Side-chain swaps in a minibinder against an actinomycete transcriptional regulator

The starting design was a 74-residue minibinder that laid its first strand alongside a strand of its target, a transcriptional regulator from Actinomycetes. All structures and effects on binding described here were computed predictions, not measurements.

Target sequence: MTARPPRSAAALPPEQTGPLHRALADSPDVTIFVDGTAHRLPASAQDAVVDLLVRLADGDAVQVSSVTELLTTSQAAELAGISHSYLRKLTDAGTLAVEYRGSHRRLRRTDVEQWLRAQPRREQVPGPAQS

Starting binder sequence: DETILELAKKVSKLAGQLIYLNKKYYLLVVVVAEEPSPELRKAVEKLYKALQKEAKKEGKKAEPPVWVYMSENQ

Predicted starting complex, target first:
């Protein structure tokens, strides 16, 4: 999967920031039309779009990029509930795919989650309900 | 005679993306170019006029459309 390049929007002309601030007042609701199709956004996506619009209303230039959530080996181990050393063994064996950012190993969050879902269920040891 | 919905869909086919703030009569036209085509400008003007008529019925003002010019980095 190839990450999309970032896109940038230049700051709005100063005379347009005031009207945008006014339009964003009172918890705006957003419809996005993309290539002839209307989309109503779920709450988290609407919040992201509104945040971008507020930044434009403040006079900022903005950059939008897709985050492929990449985890360090420590973050991946924490997500999976396994030791760091075991996670490294999985990456060394090729069981979990790894990408590099310089010399640092990175794992896609989705790959870690997929691996975790494929694991046999193991009894997690909750704190014992003992006196 | 075209509805606001159909006019907005037409604009989004020409620009790729249109952001509409529901009940605020406010449009942002997102364009990946340095300037809009004449066809896009005409479609946006039709939509803006339709929004002005609708806003007037509610005693509101439709602000002029905002053009957001986007470029890709690399």
């Amino acid at each position: 999967m190839t990450a999309r390049p970032p896109r940038s929007a230049a700051a709005l002309p100063p005379e347009q920031t005031g009207p945008l601030h006014r339009a964003l007042a009172d918890s705006p609701d957003v419809t996005i039309f993309v290539d002839g199709t209307a989309h109503r956004l779920p709450a988290s996506a609407q919040d992201a779009v509104v945040d971008l619009l507020v930044r434009l209303a403040d006079g900022d230039a903005v950059q939008v990029s897709s985050v492929t959530e990449l985890l360090t080996t420590s973050q991946a181990a924490e997500l999976a509930g396994i030791s760091h050393s075991y996670l490294r063994k999985l990456t060394d064996a090729g069981t979990l795919a790894v990408e590099y950012r310089g010399s640092h190993r990175r794992l896609r969050r989705t790959d870690v989650e997929q691996w975790l879902r494929a694991q046999p269920r193991r009894e997690q040891v909750p704190g014992p309900a003992q006196s | 005679d075209e509805t606001i919905l159909e006019l907005a869909k037409k604009v989004s086919k020409l620009a790729g993306q249109l952001i509409y703030l529901n009940k605020k009569y406010y449009l942002l036209v997102v364009v990946v170019a340095e300037e809009p085509s004449p066809e896009l400008r005409k479609a946006v003007e039709k939509l803006y006029k339709a929004l002005q008529k609708e806003a007037k019925k509610e005693g509101k003002k439709a602000e002029p459309p905002v053009w957001v010019y986007m470029s890709e980095n690399q």

Binder Gly16, Leu18, Tyr20 and Asn22 made backbone hydrogen bonds with target Asp35, Phe33, Thr31 and Asp29, respectively. The binder's first helix covered target Phe33 with Leu5, Ala8, Lys9 and Ser12. Its second strand met target Leu20, Ala23 and Leu53, and its tail ran along target Pro6 to Ala9.

Owing to Ala8Met and Ser71Lys, the complex was predicted to strengthen. In the binder's first helix, methionine rested against target Phe33 as alanine had, perhaps covering more of the ring. In the tail, lysine kept the backbone bond to target Ser8. Neither swap could be credited alone, and both were carried forward in what became the current lead.

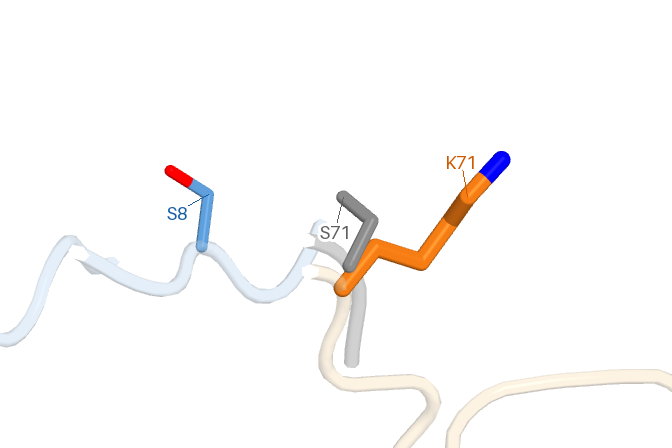
Ser71Lys beside target Ser8, with the old side chain in gray, the new one in orange and target residues in blue. Dashes in these pictures mark polar contacts in a single prediction; the text counts only contacts that most of the models share.

The interaction made by the Leu18Arg and Lys23Glu mutant lost much of its predicted strength against the current lead. Binder Leu18 had both touched target Phe33 and bonded to its backbone, whereas arginine only grazed it, and the bond passed to binder Ile19. Loop position 23 hardly reached the target. A charge at this nonpolar site may have shifted the strand pairing.

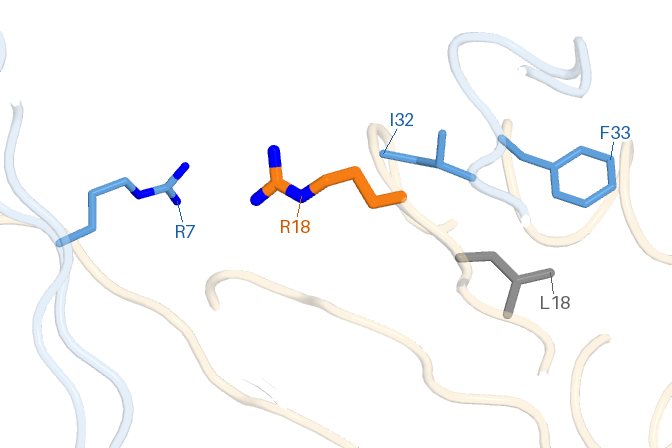
Leu18Arg with target Arg7, Ile32 and Phe33.

Ser12Phe in the binder's first helix, with Pro64Arg in a loop, greatly weakened modelled binding. Serine had fitted against target Phe33 and Val34 and hydrogen-bonded to target Asp35 and Gly36. Phenylalanine lost those bonds, and neighbouring helix contacts rearranged, suggesting too little room for a ring. Binder position 64 made no lasting contact in either form.

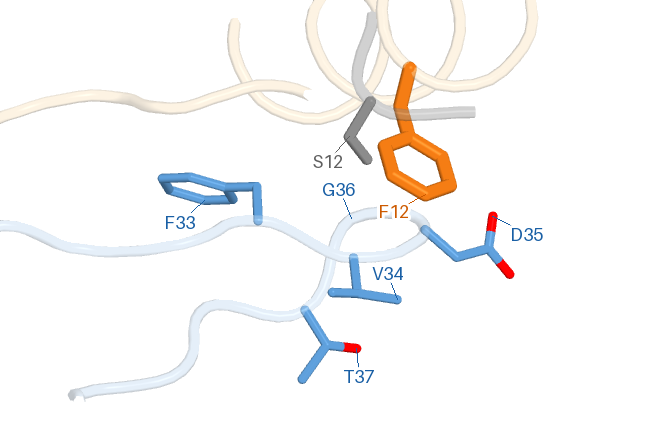
Ser12Phe with the target segment from Phe33 to Thr37.

When Leu27Trp was made in the second strand, predicted binding went down. Tryptophan lay against target Leu20 and Ala23 just as leucine had, so the contacts did not explain the loss.

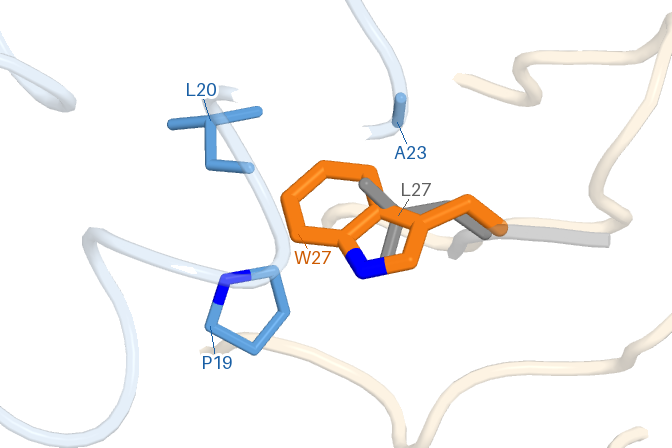
Leu27Trp with target Pro19, Leu20 and Ala23.

With Gly16Lys and Leu18Tyr, the modelled complex weakened sharply. The backbone bonds from these positions to target Asp35 and Phe33 disappeared, and binder Leu5 and Lys9 came off target Phe33. Glycine may allow a turn into the strand that lysine disfavors, and tyrosine may fit poorly in leucine's place.

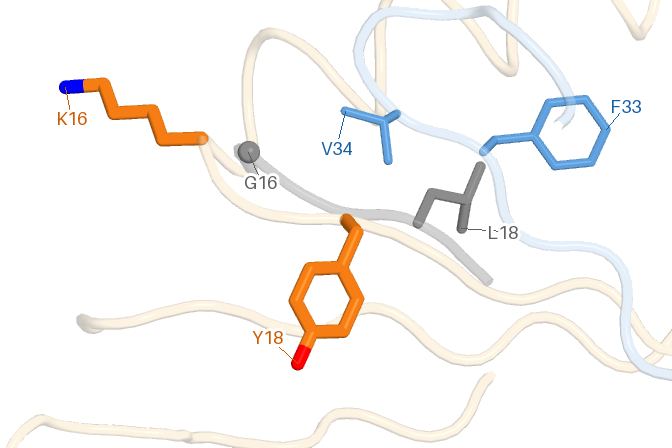
Leu18Tyr and Gly16Lys near target Phe33 and Val34, with the old binder laid onto the new pose.

The Tyr20Glu mutant fell far below the current lead in predicted strength. Tyrosine had paired through its backbone with target Thr31, but the mutant could not be placed reliably on the target. Glutamate is charged and less inclined to form strands, which may have unsettled the pairing.

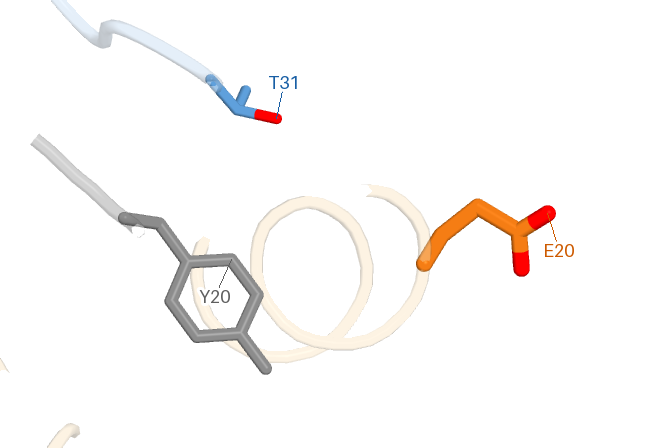
Tyr20Glu near target Thr31, with the mutant laid onto the earlier design's pose.

Gln17Arg in the first strand, with Glu72His in the tail, left expected binding about as it was. Arginine reached target Val34 and formed a salt bridge with target Asp35, while histidine kept contact with target Arg7 but not Pro5. Exposed salt bridges often add little, because water already solvates both charges.

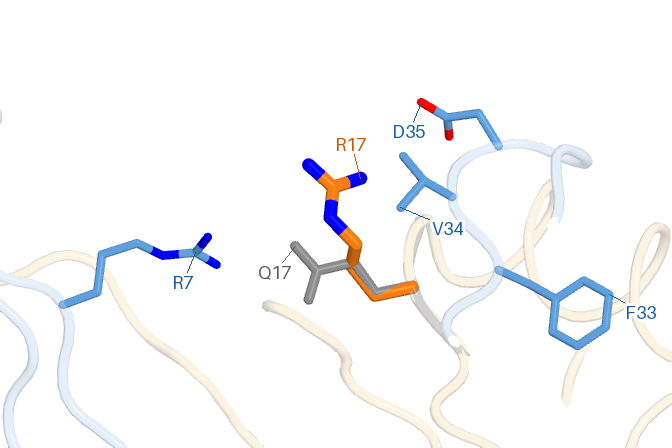
Gln17Arg with target Arg7, Phe33, Val34 and Asp35.

When Lys24Pro was introduced, computed binding dropped steeply. Lysine, in the turn between the binder's first two strands, had formed a salt bridge with target Asp26, whereas proline touched target Ala23. Besides removing the charge, proline restricts the backbone and may have distorted the turn.

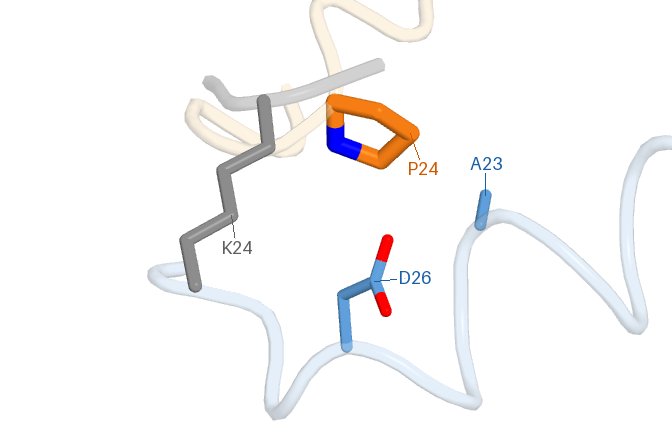
Lys24Pro with target Ala23 and Asp26.

Owing to Met8Trp, the complex was predicted to weaken greatly. Tryptophan still met target Phe33, but binder Lys9, Lys13 and Gly16 lost their respective contacts with target Phe33, Gly36 and Asp35. The rigid indole probably crowded a space that had accommodated alanine and flexible methionine.

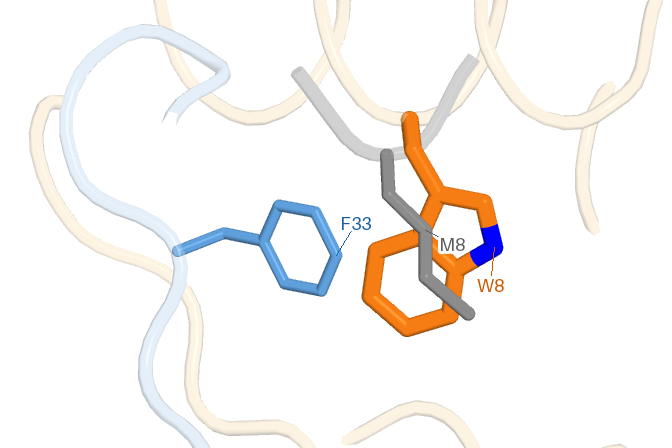
Met8Trp with target Phe33.

The Leu27Phe mutant roughly kept the predicted strength of the current lead. Phenylalanine retained leucine's contacts with target Leu20 and Ala23 and added target Pro19. The site seemed to tolerate a ring smaller than tryptophan's without rewarding it.

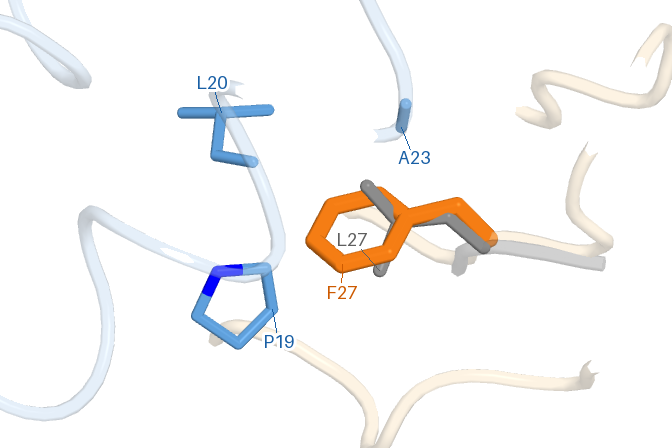
Leu27Phe with target Pro19, Leu20 and Ala23.

Leu5His in the first helix, with Tyr25Phe in the second strand, left modelled binding essentially unchanged. Histidine still touched target Phe33, and phenylalanine still lay against target Arg22 and Ala23, suggesting that the tyrosine hydroxyl was dispensable.

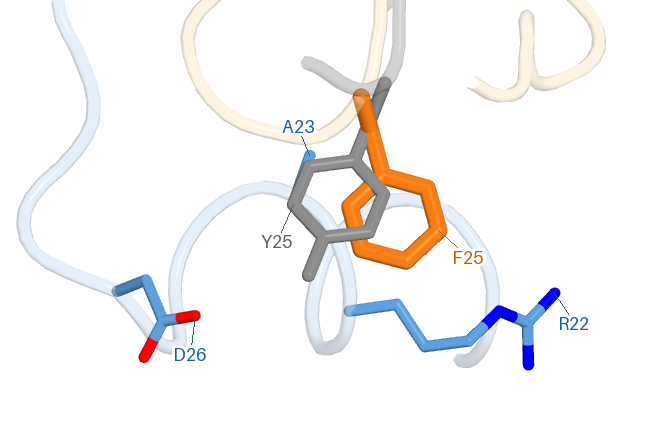
Tyr25Phe with target Arg22, Ala23 and Asp26.

When Lys23Phe and Leu27Tyr were made together, predicted binding stayed about level. Phenylalanine reached target Ala23, Asp26 and Pro28, where lysine had held no stable contact. However, tyrosine left target Leu20 and Ala23, and binder Leu21 left target Ala23 and Leu24, so gains and losses may have cancelled.

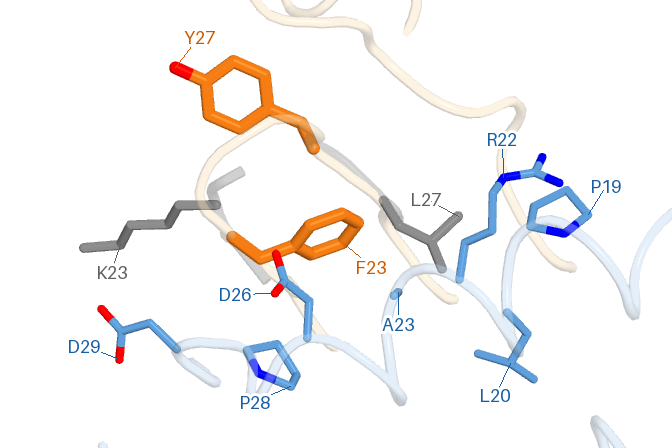
Lys23Phe and Leu27Tyr with target residues including Leu20, Ala23, Asp26 and Pro28.

With Leu18Tyr and Lys23Glu, the computed complex weakened. Tyrosine again lost the backbone bond to target Phe33, and glutamate found no steady partner. The loss was smaller than when Leu18Arg accompanied the same glutamate, suggesting that a ring was less disruptive here than a positive charge.

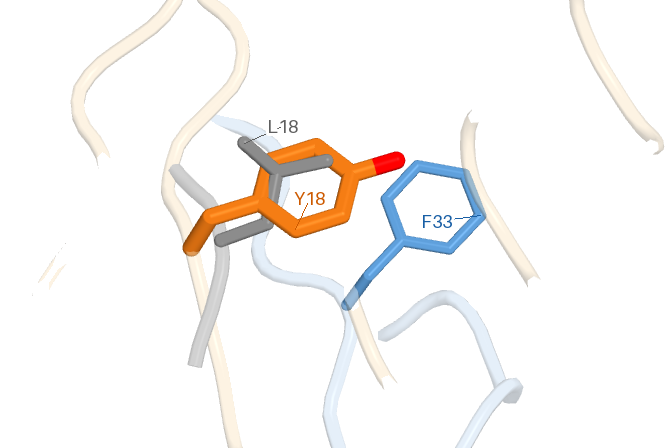
Leu18Tyr with target Phe33.

The Ile19Val and Lys71Leu mutant lost predicted strength against the current lead. Valine, like isoleucine, only brushed the target strand from Val30 to Ile32, and leucine kept the backbone bond to target Ser8. These contacts did not reveal which swap was responsible, or why.

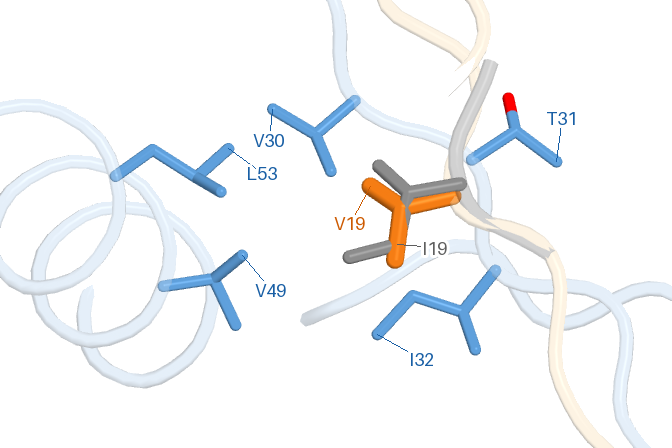
Ile19Val with target Val30, Thr31, Ile32, Val49 and Leu53.

Gln17Pro, at the start of the binder's first strand, had little effect on expected binding. Both side chains merely skimmed target Phe33 and Val34. Binder Gly16 lost its bond to target Asp35 while binder Ile19 settled against target Ile32, so that bond appeared not to be essential.

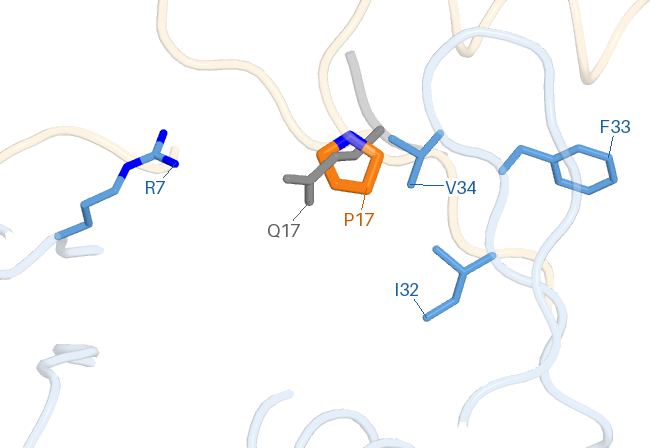
Gln17Pro with target Arg7, Ile32, Phe33 and Val34.

When Lys13His and Glu63Tyr were introduced, modelled binding stayed put. Histidine replaced lysine's packing against target Asp35 and Gly36 with a hydrogen bond to that aspartate. Tyrosine stayed on target Pro19 and traded a salt bridge with target Arg22 for packing and a hydrogen bond, apparently an even exchange overall.

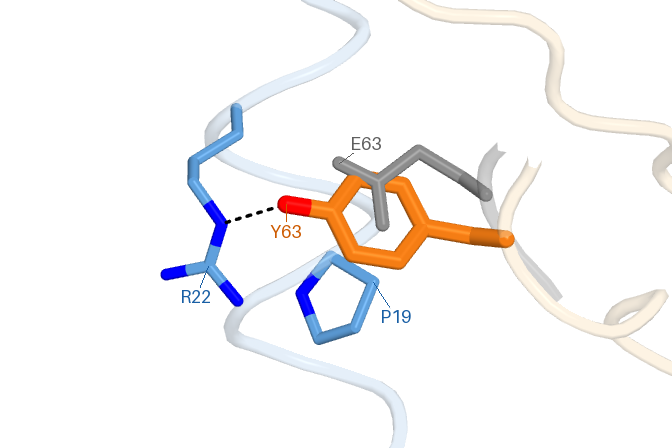
Glu63Tyr with target Pro19 and Arg22.

Owing to Leu28Met, the complex was predicted to strengthen. This second-strand leucine had touched the target in the starting design but made no consistent contact in the current lead. Methionine reached target Leu53 and Leu56, probably because its longer, unbranched chain could extend to this hydrophobic helix surface. Although binder Val66 left target Leu12, the swap was carried forward into the current lead.

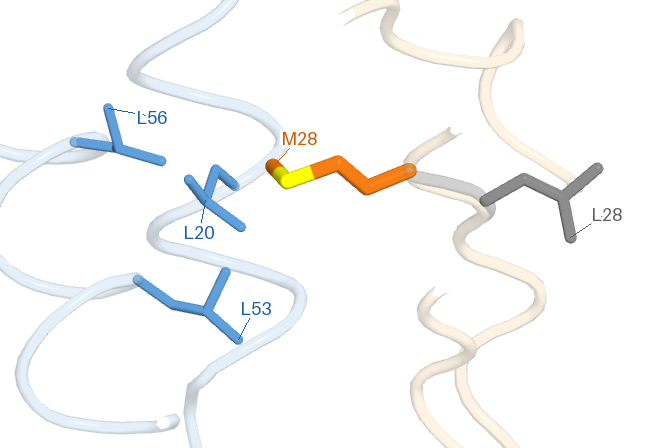
Leu28Met near target Leu20, Leu53 and Leu56, with the old binder laid onto the new pose.

The interaction made by the Tyr20Glu and Leu27Trp mutant was computed to be far weaker than that of the current lead. No reliable bound arrangement emerged, so the fate of the backbone bond to target Thr31 was unknown. Each swap had been unfavorable alone, and the result resembled that of Tyr20Glu.

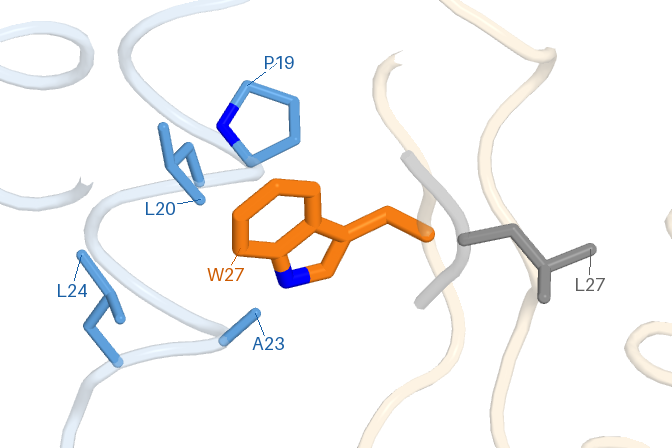
Leu27Trp near target Pro19, Leu20, Ala23 and Leu24, with the mutant laid onto the earlier design's pose.

Gln17Met in the first strand left predicted binding much as it was. Methionine kept glutamine's contact with target Ile32 and added target Val34. As with arginine and proline, the position seemed largely indifferent to its side chain.

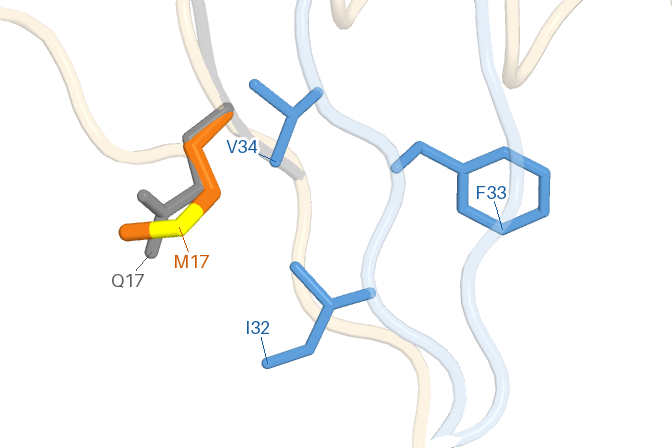
Gln17Met with target Ile32, Phe33 and Val34.

The best design overall carried Ala8Met, Leu28Met and Ser71Lys. It was predicted to bind better than the starting design, and its interface was modelled with confidence.

Final binder sequence: DETILELMKKVSKLAGQLIYLNKKYYLMVVVVAEEPSPELRKAVEKLYKALQKEAKKEGKKAEPPVWVYMKENQ

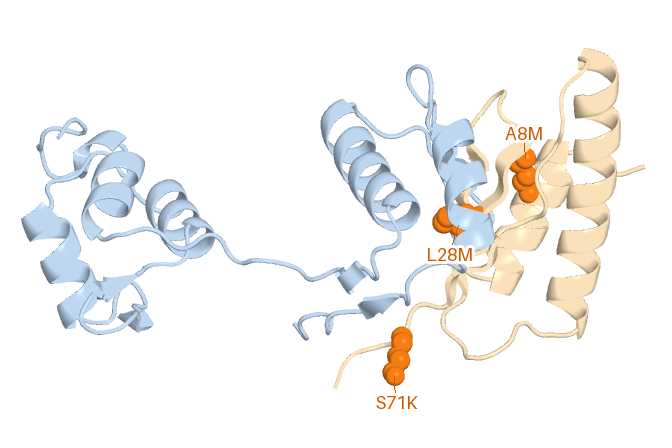
The whole final complex, with the target in pale blue, the binder in pale orange and side chains that differ from the start as orange spheres.

The predictions favored a binder whose first strand paired with target Asp29 to Asp35, retaining leucine at binder position 18 and tyrosine at 20. Around target Phe33, they favored small binder residues at 12 and 16 and methionine at 8, although these preferences came largely from paired swaps. The one isolated gain came from binder Met28, a flexible nonpolar chain reaching target Leu53 and Leu56. Lysine suited the binder's turn at 24 and its tail at 71, while binder positions 5, 13, 17, 25, 63 and 72 tolerated the swaps tried.

The predictions argued against tryptophan at binder positions 8 and 27, glutamate at 20 and proline at 24. From paired swaps, they also disfavored a ring at 12, lysine at 16, arginine or tyrosine at 18, and valine at 19 with leucine at 71. Extra contacts at the margins generally mattered less than preserving the strand pairing and the close fit around target Phe33.